# Minibinder edits against ribosomal protein uS17

The target is the bacterial small ribosomal subunit protein uS17.

Target sequence: MERNSRKVIIGNVVSNKMDKTIVVEVATFVSHPLYKKQMKKTTKFKAHDENNECLIGDRVKIMETRPLSREKRWRLVEILERVK

Starting binder sequence: DSEEEERRDLALFSRLLDLTVRAEEEGRVSDAEAYANFLLEMLAKYMFNERVFDEMLRRLKAKLERSEIMSTYLSNVIEIAEMIREEARRRRQ

The two are predicted to dock like this:
């Protein structure tokens, strides 16, 4: 019943320096409607890239997985857009 | 009338939820941002109508829960919506 609750994240690769490991950043910007203040939220995730195929700047989809290490709980599913 | 406007706005709100998630999935960042900001303006419009506001917030949380992606735009909208609700309660006190 709970196996269908895995989540995905879409973000940009900001690091690929570690073997089979990428860091994916998700940044969002919205404006508080009462105070008219721009609000930015940035979060980074470590994900497994088995074939070292990601480049910095790639837009990727990563999916929740069983822990591969203490910090690595995500894996690359798809590269959505290549950096030019 | 007011009641008809509320129904139209709730339908539009639900459609904007879908559009926000879809834009995020497709990497359309500018679109996702615009939709999320529109969601926030609608929440602010109803900040003193607890019935409509709470229904909007319920739909927002349900969409985030049911979506395959962990939408960061909807998560951010929820956080701000809770701030708006708290502000509305303070102003009524």
């Amino acid at each position: 019943m709970e196996r269908n609750s895995r989540k995905v994240i879409i973000g940009n690769v900001v690091s690929n320096k570690m073997d089979k490991t990428i860091v994916v950043e998700v940044a969002t910007f919205v404006s508080h409607p009462l105070y008219k203040k721009q609000m930015k939220k940035t979060t980074k995730f470590k994900a497994h890239d088995e074939n070292n195929e990601c480049l910095i700047g790639d837009r990727v989809k990563i999916m929740e997985t069983r822990p591969l290490s203490r910090e690595k709980r995500w894996r690359l599913v798809e590269i959505l857009e290549r950096v030019k | 009338d007011s009641e008809e406007e509320e129904r139209r706005d709730l339908a539009l709100f639900s459609r904007l939820l879908d559009l926000t998630v879809r834009a995020e999935e497709e990497g359309r960042v500018s679109d996702a941002e615009a939709y999320a900001n529109f969601l926030l303006e609608m929440l602010a419009k109803y900040m003193f109508n607890e019935r409509v506001f709470d229904e909007m917030l319920r739909r927002l949380k349900a969409k985030l829960e049911r979506s395959e992606i962990m939408s960061t735009y909807l998560s951010n909208v929820i956080e701000i919506a809770e701030m708006i609700r708290e502000e509305a309660r303070r102003r009524r006190q």

All structures and binding effects here are computed predictions, so experiments might show something different.

Step 1. Binding-wise, the variant with p.Glu24Gly and p.Leu40Val is predicted to be impaired relative to the starting design, which remains the current lead. Binder Glu24, in helix 1, only grazes target Ile10 and Arg59, while binder Leu40, in helix 2, rests on target Val30 and Pro33. The variant cannot be placed reliably on the target. Glycine may loosen its helix and valine may be too short to fill leucine's place, but the two effects cannot be separated.

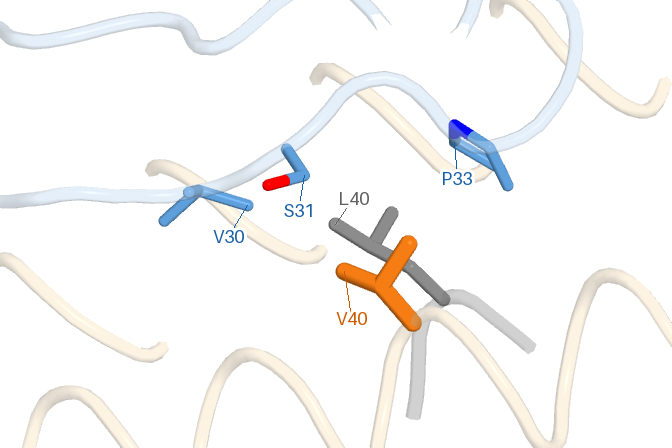
The p.Leu40Val site, with the old side chain in gray, the new one in orange, and target Val30, Ser31 and Pro33 in blue. Only one of the repeated predictions is pictured each time, with dashes for its possible hydrogen bonds; some don't hold up in repeat predictions, and the text doesn't count them.

Step 2. From what the model says, pairing p.Ile69Arg with p.Ile80Val likely diminishes binding. In the current lead, loop residue Ile69 lies against target Val8 and Ile10, and Ile80 of binder helix 4 meets target His32 and Met39. No dependable binding pose emerges for the variant. A charge beside nonpolar residues or a shortened packing side chain could each be responsible, and both edits are dropped.

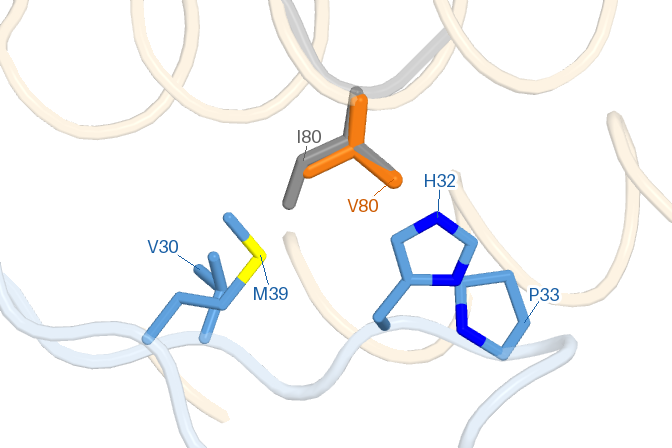
The p.Ile80Val edit, overlaid on the earlier design's pose, with target Val30, His32, Pro33 and Met39.

Step 3. When p.Glu24Leu is introduced into the current lead, predicted binding is weakened, and the edit is set aside. The binder's position on the target becomes uncertain. Binder Glu24 has only marginal contact with target Ile10 and Arg59, so packing does not explain the loss, although its negative charge may be useful near that arginine.

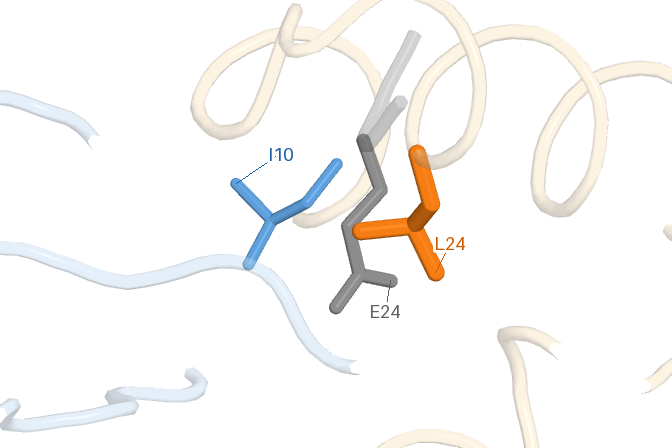
The p.Glu24Leu edit beside target Ile10.

Step 4. The p.Asn76Leu variant is predicted to be a far better binder than the current lead, and replaces it. In binder helix 4, Asn76 touches target Val30, whereas leucine also reaches target Thr28 and Lys41. Binder Asn37 gains packing against target Val30, as does binder Glu79 against target Lys41. Leucine probably suits this spot because valine, the threonine methyl group and the hydrocarbon stem of lysine together offer a largely nonpolar surface.

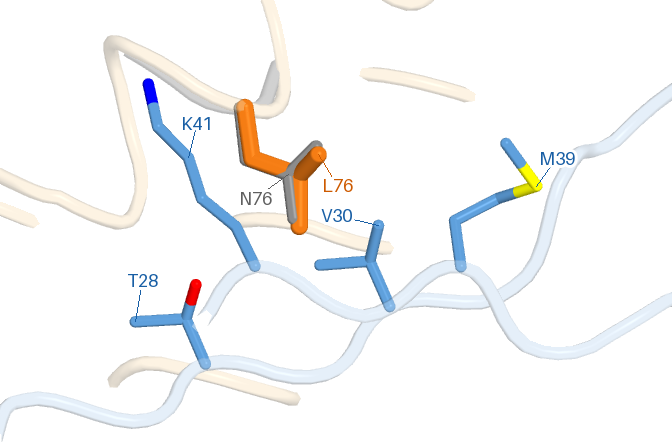
The p.Asn76Leu edit among target Thr28, Val30, Met39 and Lys41.

Step 5. Against the current lead, the p.Asn37Trp variant loses heavily on predicted affinity and is discarded. Asn37, in binder helix 2, sits against target Val30 and hydrogen-bonds to the backbone of target Ser31. With tryptophan there, the model finds no convincing complex. The large ring probably cannot fit the space or reproduce the small amide's hydrogen bond.

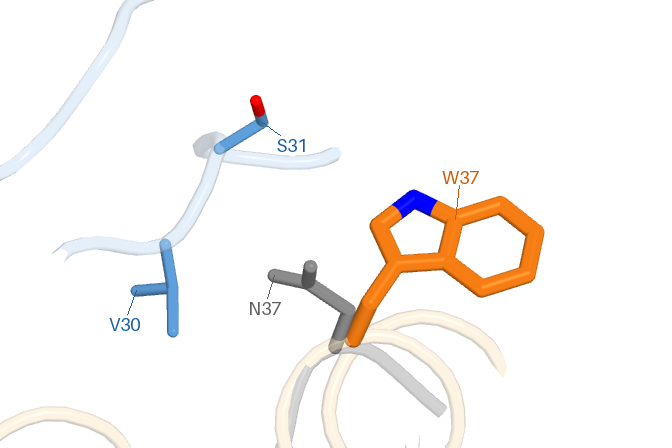
The p.Asn37Trp edit with target Val30 and Ser31.

Step 6. For this binder, p.Glu68Leu is predicted to be roughly binding-neutral, so Glu68 stays. Either residue in this binder loop touches target Val8 and forms a backbone-to-backbone hydrogen bond with it. That bond needs no particular side chain, which may explain the tolerance.

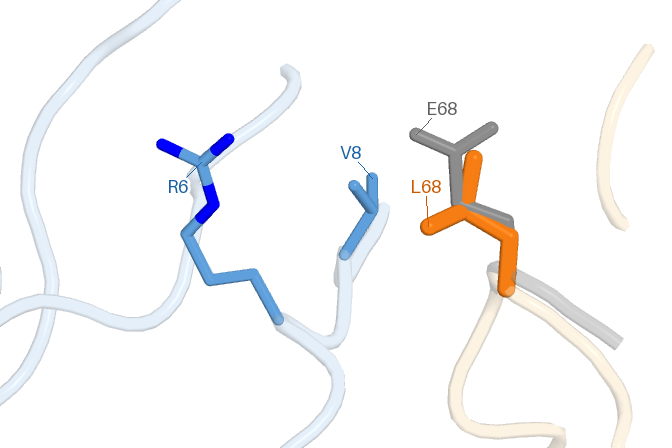
The p.Glu68Leu edit near target Arg6 and Val8.

Step 7. Binding-wise, the p.Leu76Ala variant is predicted to be severely impaired, and Leu76 is retained. Alanine still touches target Val30 and Lys41 but falls short of Thr28. Target Val30 also gains contact with binder Ile80 and loses it with binder Tyr73. Since leucine outperforms both alanine and asparagine, the position appears to need bulk as well as nonpolar character.

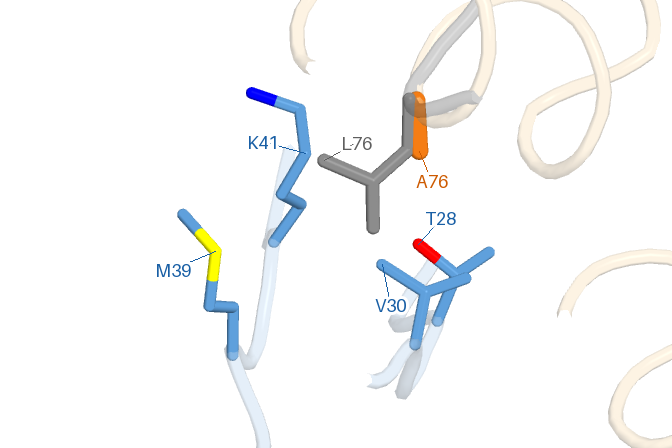
The p.Leu76Ala edit with target Thr28, Val30, Met39 and Lys41.

Step 8. From what the model says, combining p.Glu33Lys and p.Thr72Ile likely enhances binding, and the pair enters the current lead. Position 33, in binder helix 2, lies against target Phe29 before and after. In binder helix 4, Thr72 touches target Val26, while isoleucine extends to target Ala27, Thr28 and Lys41 too. Binder Met70 trades target Phe45 for Lys7, and binder Leu76 trades target Thr28 for Phe29. Binder Ser75 picks up target Lys41, and binder Tyr73 leaves target Val30. Isoleucine's wider coverage of the target's strands is a plausible cause, but neither edit is tested alone.

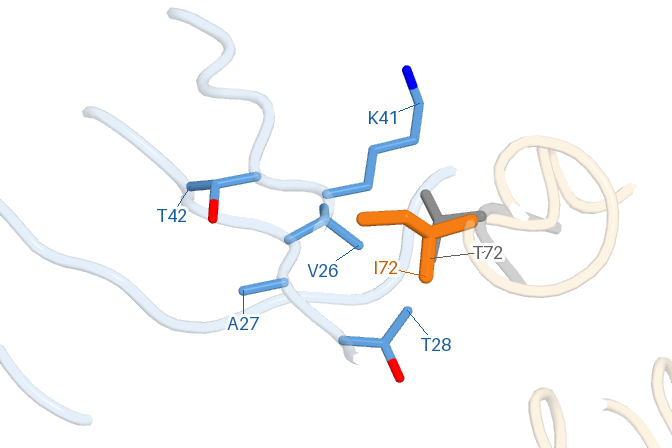
The p.Thr72Ile edit facing target Val26, Ala27, Thr28, Lys41 and Thr42.

Step 9. When p.Met70Leu is introduced into the current lead, modelled binding is greatly weakened, so methionine is kept. From its binder loop, Met70 contacts target Lys7, Ile9 and Trp74, and its backbone hydrogen-bonds to that of target Val8. The leucine variant has no trustworthy placement. Both side chains are nonpolar, so shape probably matters, with slender, flexible methionine reaching where branched leucine cannot.

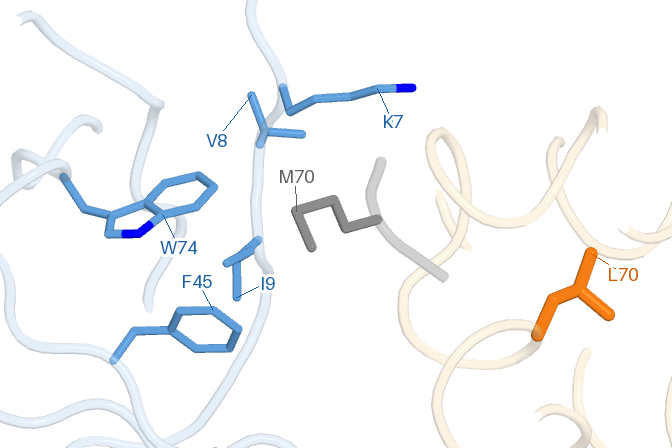
The p.Met70Leu edit, overlaid on the earlier design's pose, with target Lys7, Val8, Ile9, Phe45 and Trp74.

Step 10. The p.Tyr73Asn variant is computed to be a much better binder than the current lead, and is carried forward. Tyr73, in binder helix 4, leans on target Thr28. Asparagine keeps that contact and adds a hydrogen bond to the threonine, which binder Leu76 now touches again. A compact amide probably partners this polar residue well while leaving the helix more room to settle.

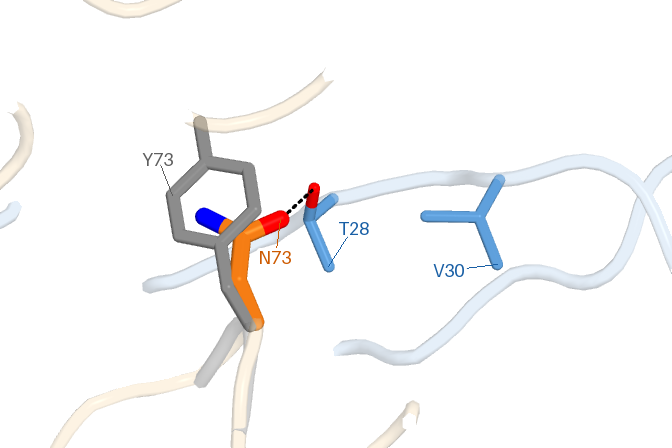
The p.Tyr73Asn edit beside target Thr28 and Val30.

Step 11. Against the current lead, the p.Ile72Ala variant loses on predicted affinity by a wide margin, and Ile72 stays. Of isoleucine's target partners, Val26, Ala27, Thr28 and Lys41, alanine keeps only Thr28. Binder Asn73 loses its hydrogen bond, binder Ser75 leaves target Lys41, and binder Met70 shifts from target Lys7 back to Phe45. Bulk at position 72 thus seems both to cover the target and to help seat neighboring residues.

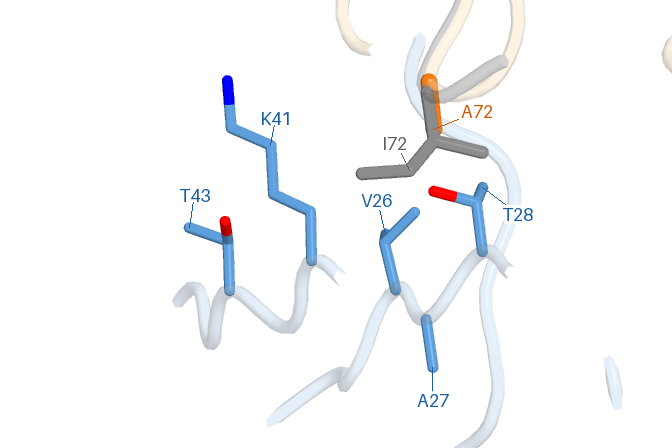
The p.Ile72Ala edit with target Val26, Ala27, Thr28, Lys41 and Thr43.

Step 12. For this binder, p.Ser75Thr is expected to be about binding-neutral and is not adopted. Serine and threonine at this position in binder helix 4 both touch target Lys41, and the extra methyl group finds no new partner.

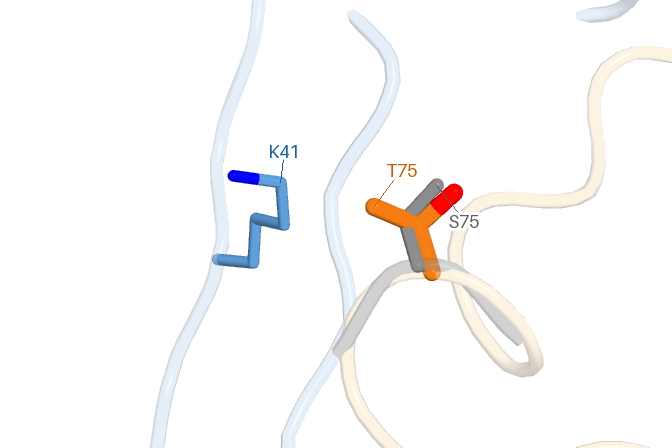
The p.Ser75Thr edit next to target Lys41.

Step 13. Binding-wise, the p.Glu65Thr variant is predicted to be essentially unchanged, and the current lead stands. Position 65, in binder helix 3, hydrogen-bonds to target Lys7 through its own backbone, and threonine preserves that bond.

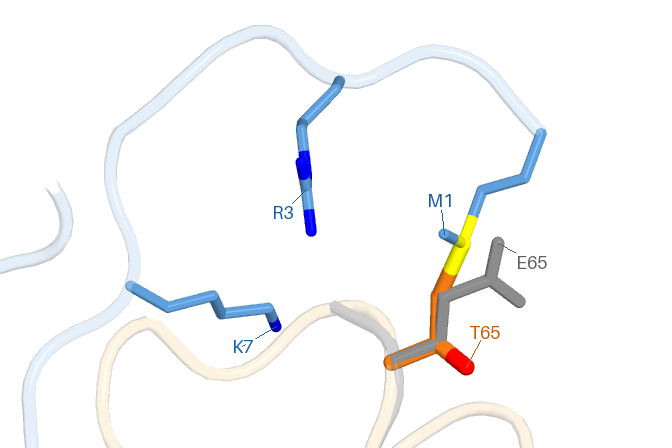
The p.Glu65Thr edit with target Met1, Arg3 and Lys7.

Step 14. From what the model says, p.Glu65Tyr likely has little effect on binding, so Glu65 remains. The bond from the binder backbone to target Lys7 again persists. Acidic, small polar and aromatic residues fare alike here, suggesting that the side chain contributes little.

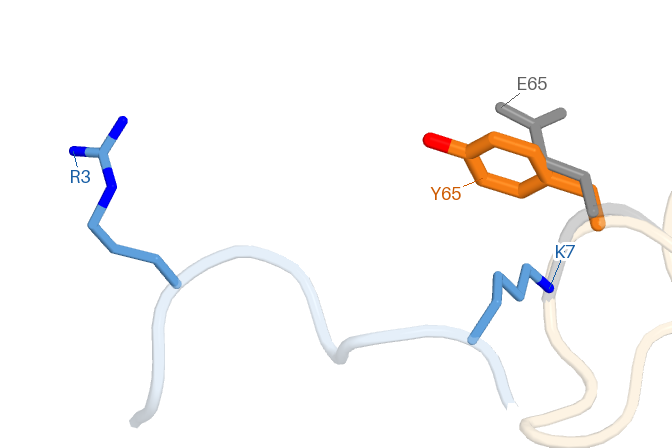
The p.Glu65Tyr edit near target Arg3 and Lys7.

Step 15. When p.Leu40Ile is introduced into the current lead, predicted binding is sharply weakened, and leucine is retained. Isoleucine still meets target Val30 and Pro33, and binder Met83 gains a contact with target Tyr35. However, binder Glu41 loses its salt bridge to target Lys36, and binder Ile84 parts from target Leu34. Branching close to the backbone may shift how the helices sit. Valine in step 1 shares that shape, though it comes with another edit.

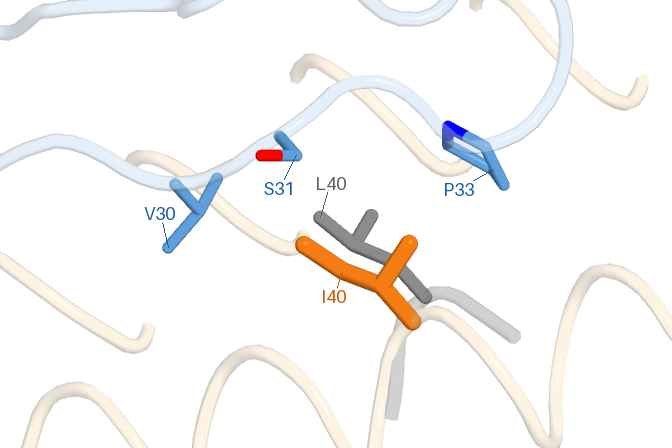
The p.Leu40Ile edit with target Val30, Ser31 and Pro33.

Step 16. The p.Ala36Asn variant is modelled as a worse binder than the current lead and is dropped. Ala36, in binder helix 2, just brushes target Val30. Asparagine makes fuller contact with that valine, but binder Asn37 loses its own. The larger polar group may crowd its neighbor while matching a nonpolar surface poorly.

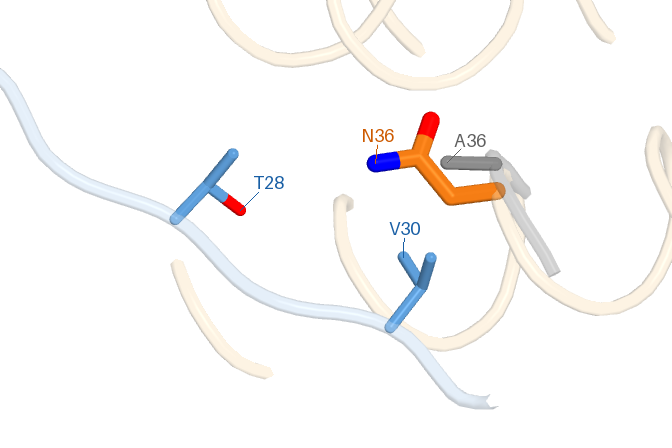
The p.Ala36Asn edit beside target Thr28 and Val30.

Step 17. Against the current lead, the p.Glu79Thr variant roughly ties on predicted affinity and is not taken up. Glu79, in binder helix 4, forms a salt bridge with target Lys41, whereas threonine has no consistent target contact. Binder Ser75 gains a hydrogen bond to the same lysine, which may compensate.

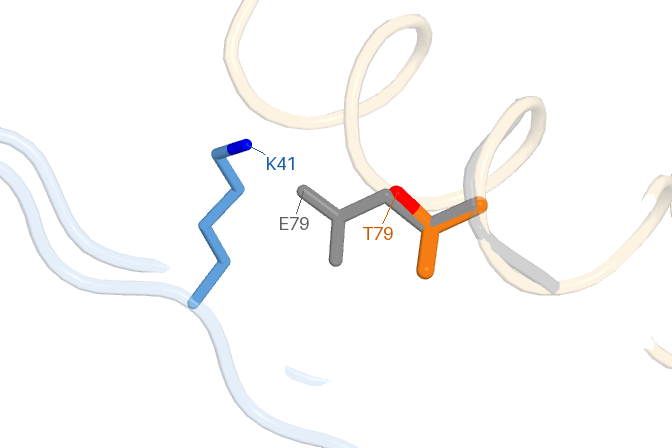
The p.Glu79Thr edit next to target Lys41.

The best design overall comes from step 10 and carries p.Glu33Lys, p.Thr72Ile, p.Tyr73Asn and p.Asn76Leu. It is predicted to bind far better than the starting design, with a confidently modelled interface.

Final binder sequence: DSEEEERRDLALFSRLLDLTVRAEEEGRVSDAKAYANFLLEMLAKYMFNERVFDEMLRRLKAKLERSEIMSINLSLVIEIAEMIREEARRRRQ

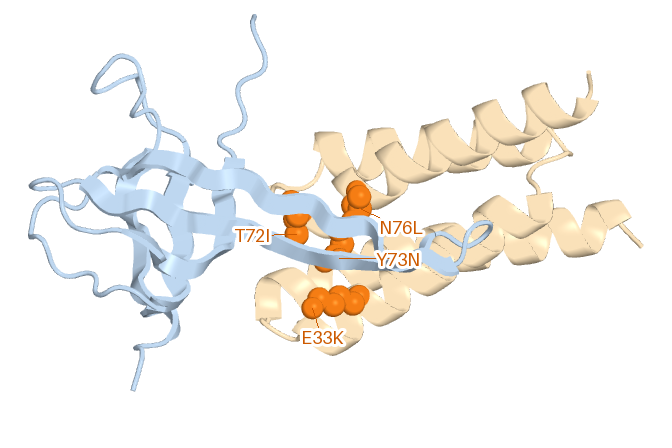
The whole final complex, with the target in pale blue, the binder in pale orange, and side chains that differ from the start as orange spheres.

The predictions favor a binder whose helix 4 covers the target strands around Val26 to Val30 and Lys41. That calls for substantial nonpolar side chains at binder positions 72 and 76, here isoleucine and leucine, and a compact hydrogen-bonding asparagine at 73 facing target Thr28. On one side, the binder loop pairs its backbone with target Val8 and places Met70 against target Ile9 and Trp74. On the other, binder Asn37 bonds to the backbone of target Ser31, and binder Leu40 fits against target Val30 and Pro33.

The predictions disfavor alanine at binder positions 72 and 76, tryptophan at 37, asparagine at 36 and leucine in place of Glu24. Even the conservative swaps of Met70 to leucine and Leu40 to isoleucine are costly, so shape appears to matter alongside hydrophobicity. Binder positions 65, 68, 75 and 79 tolerate the replacements tried, with no predicted gain.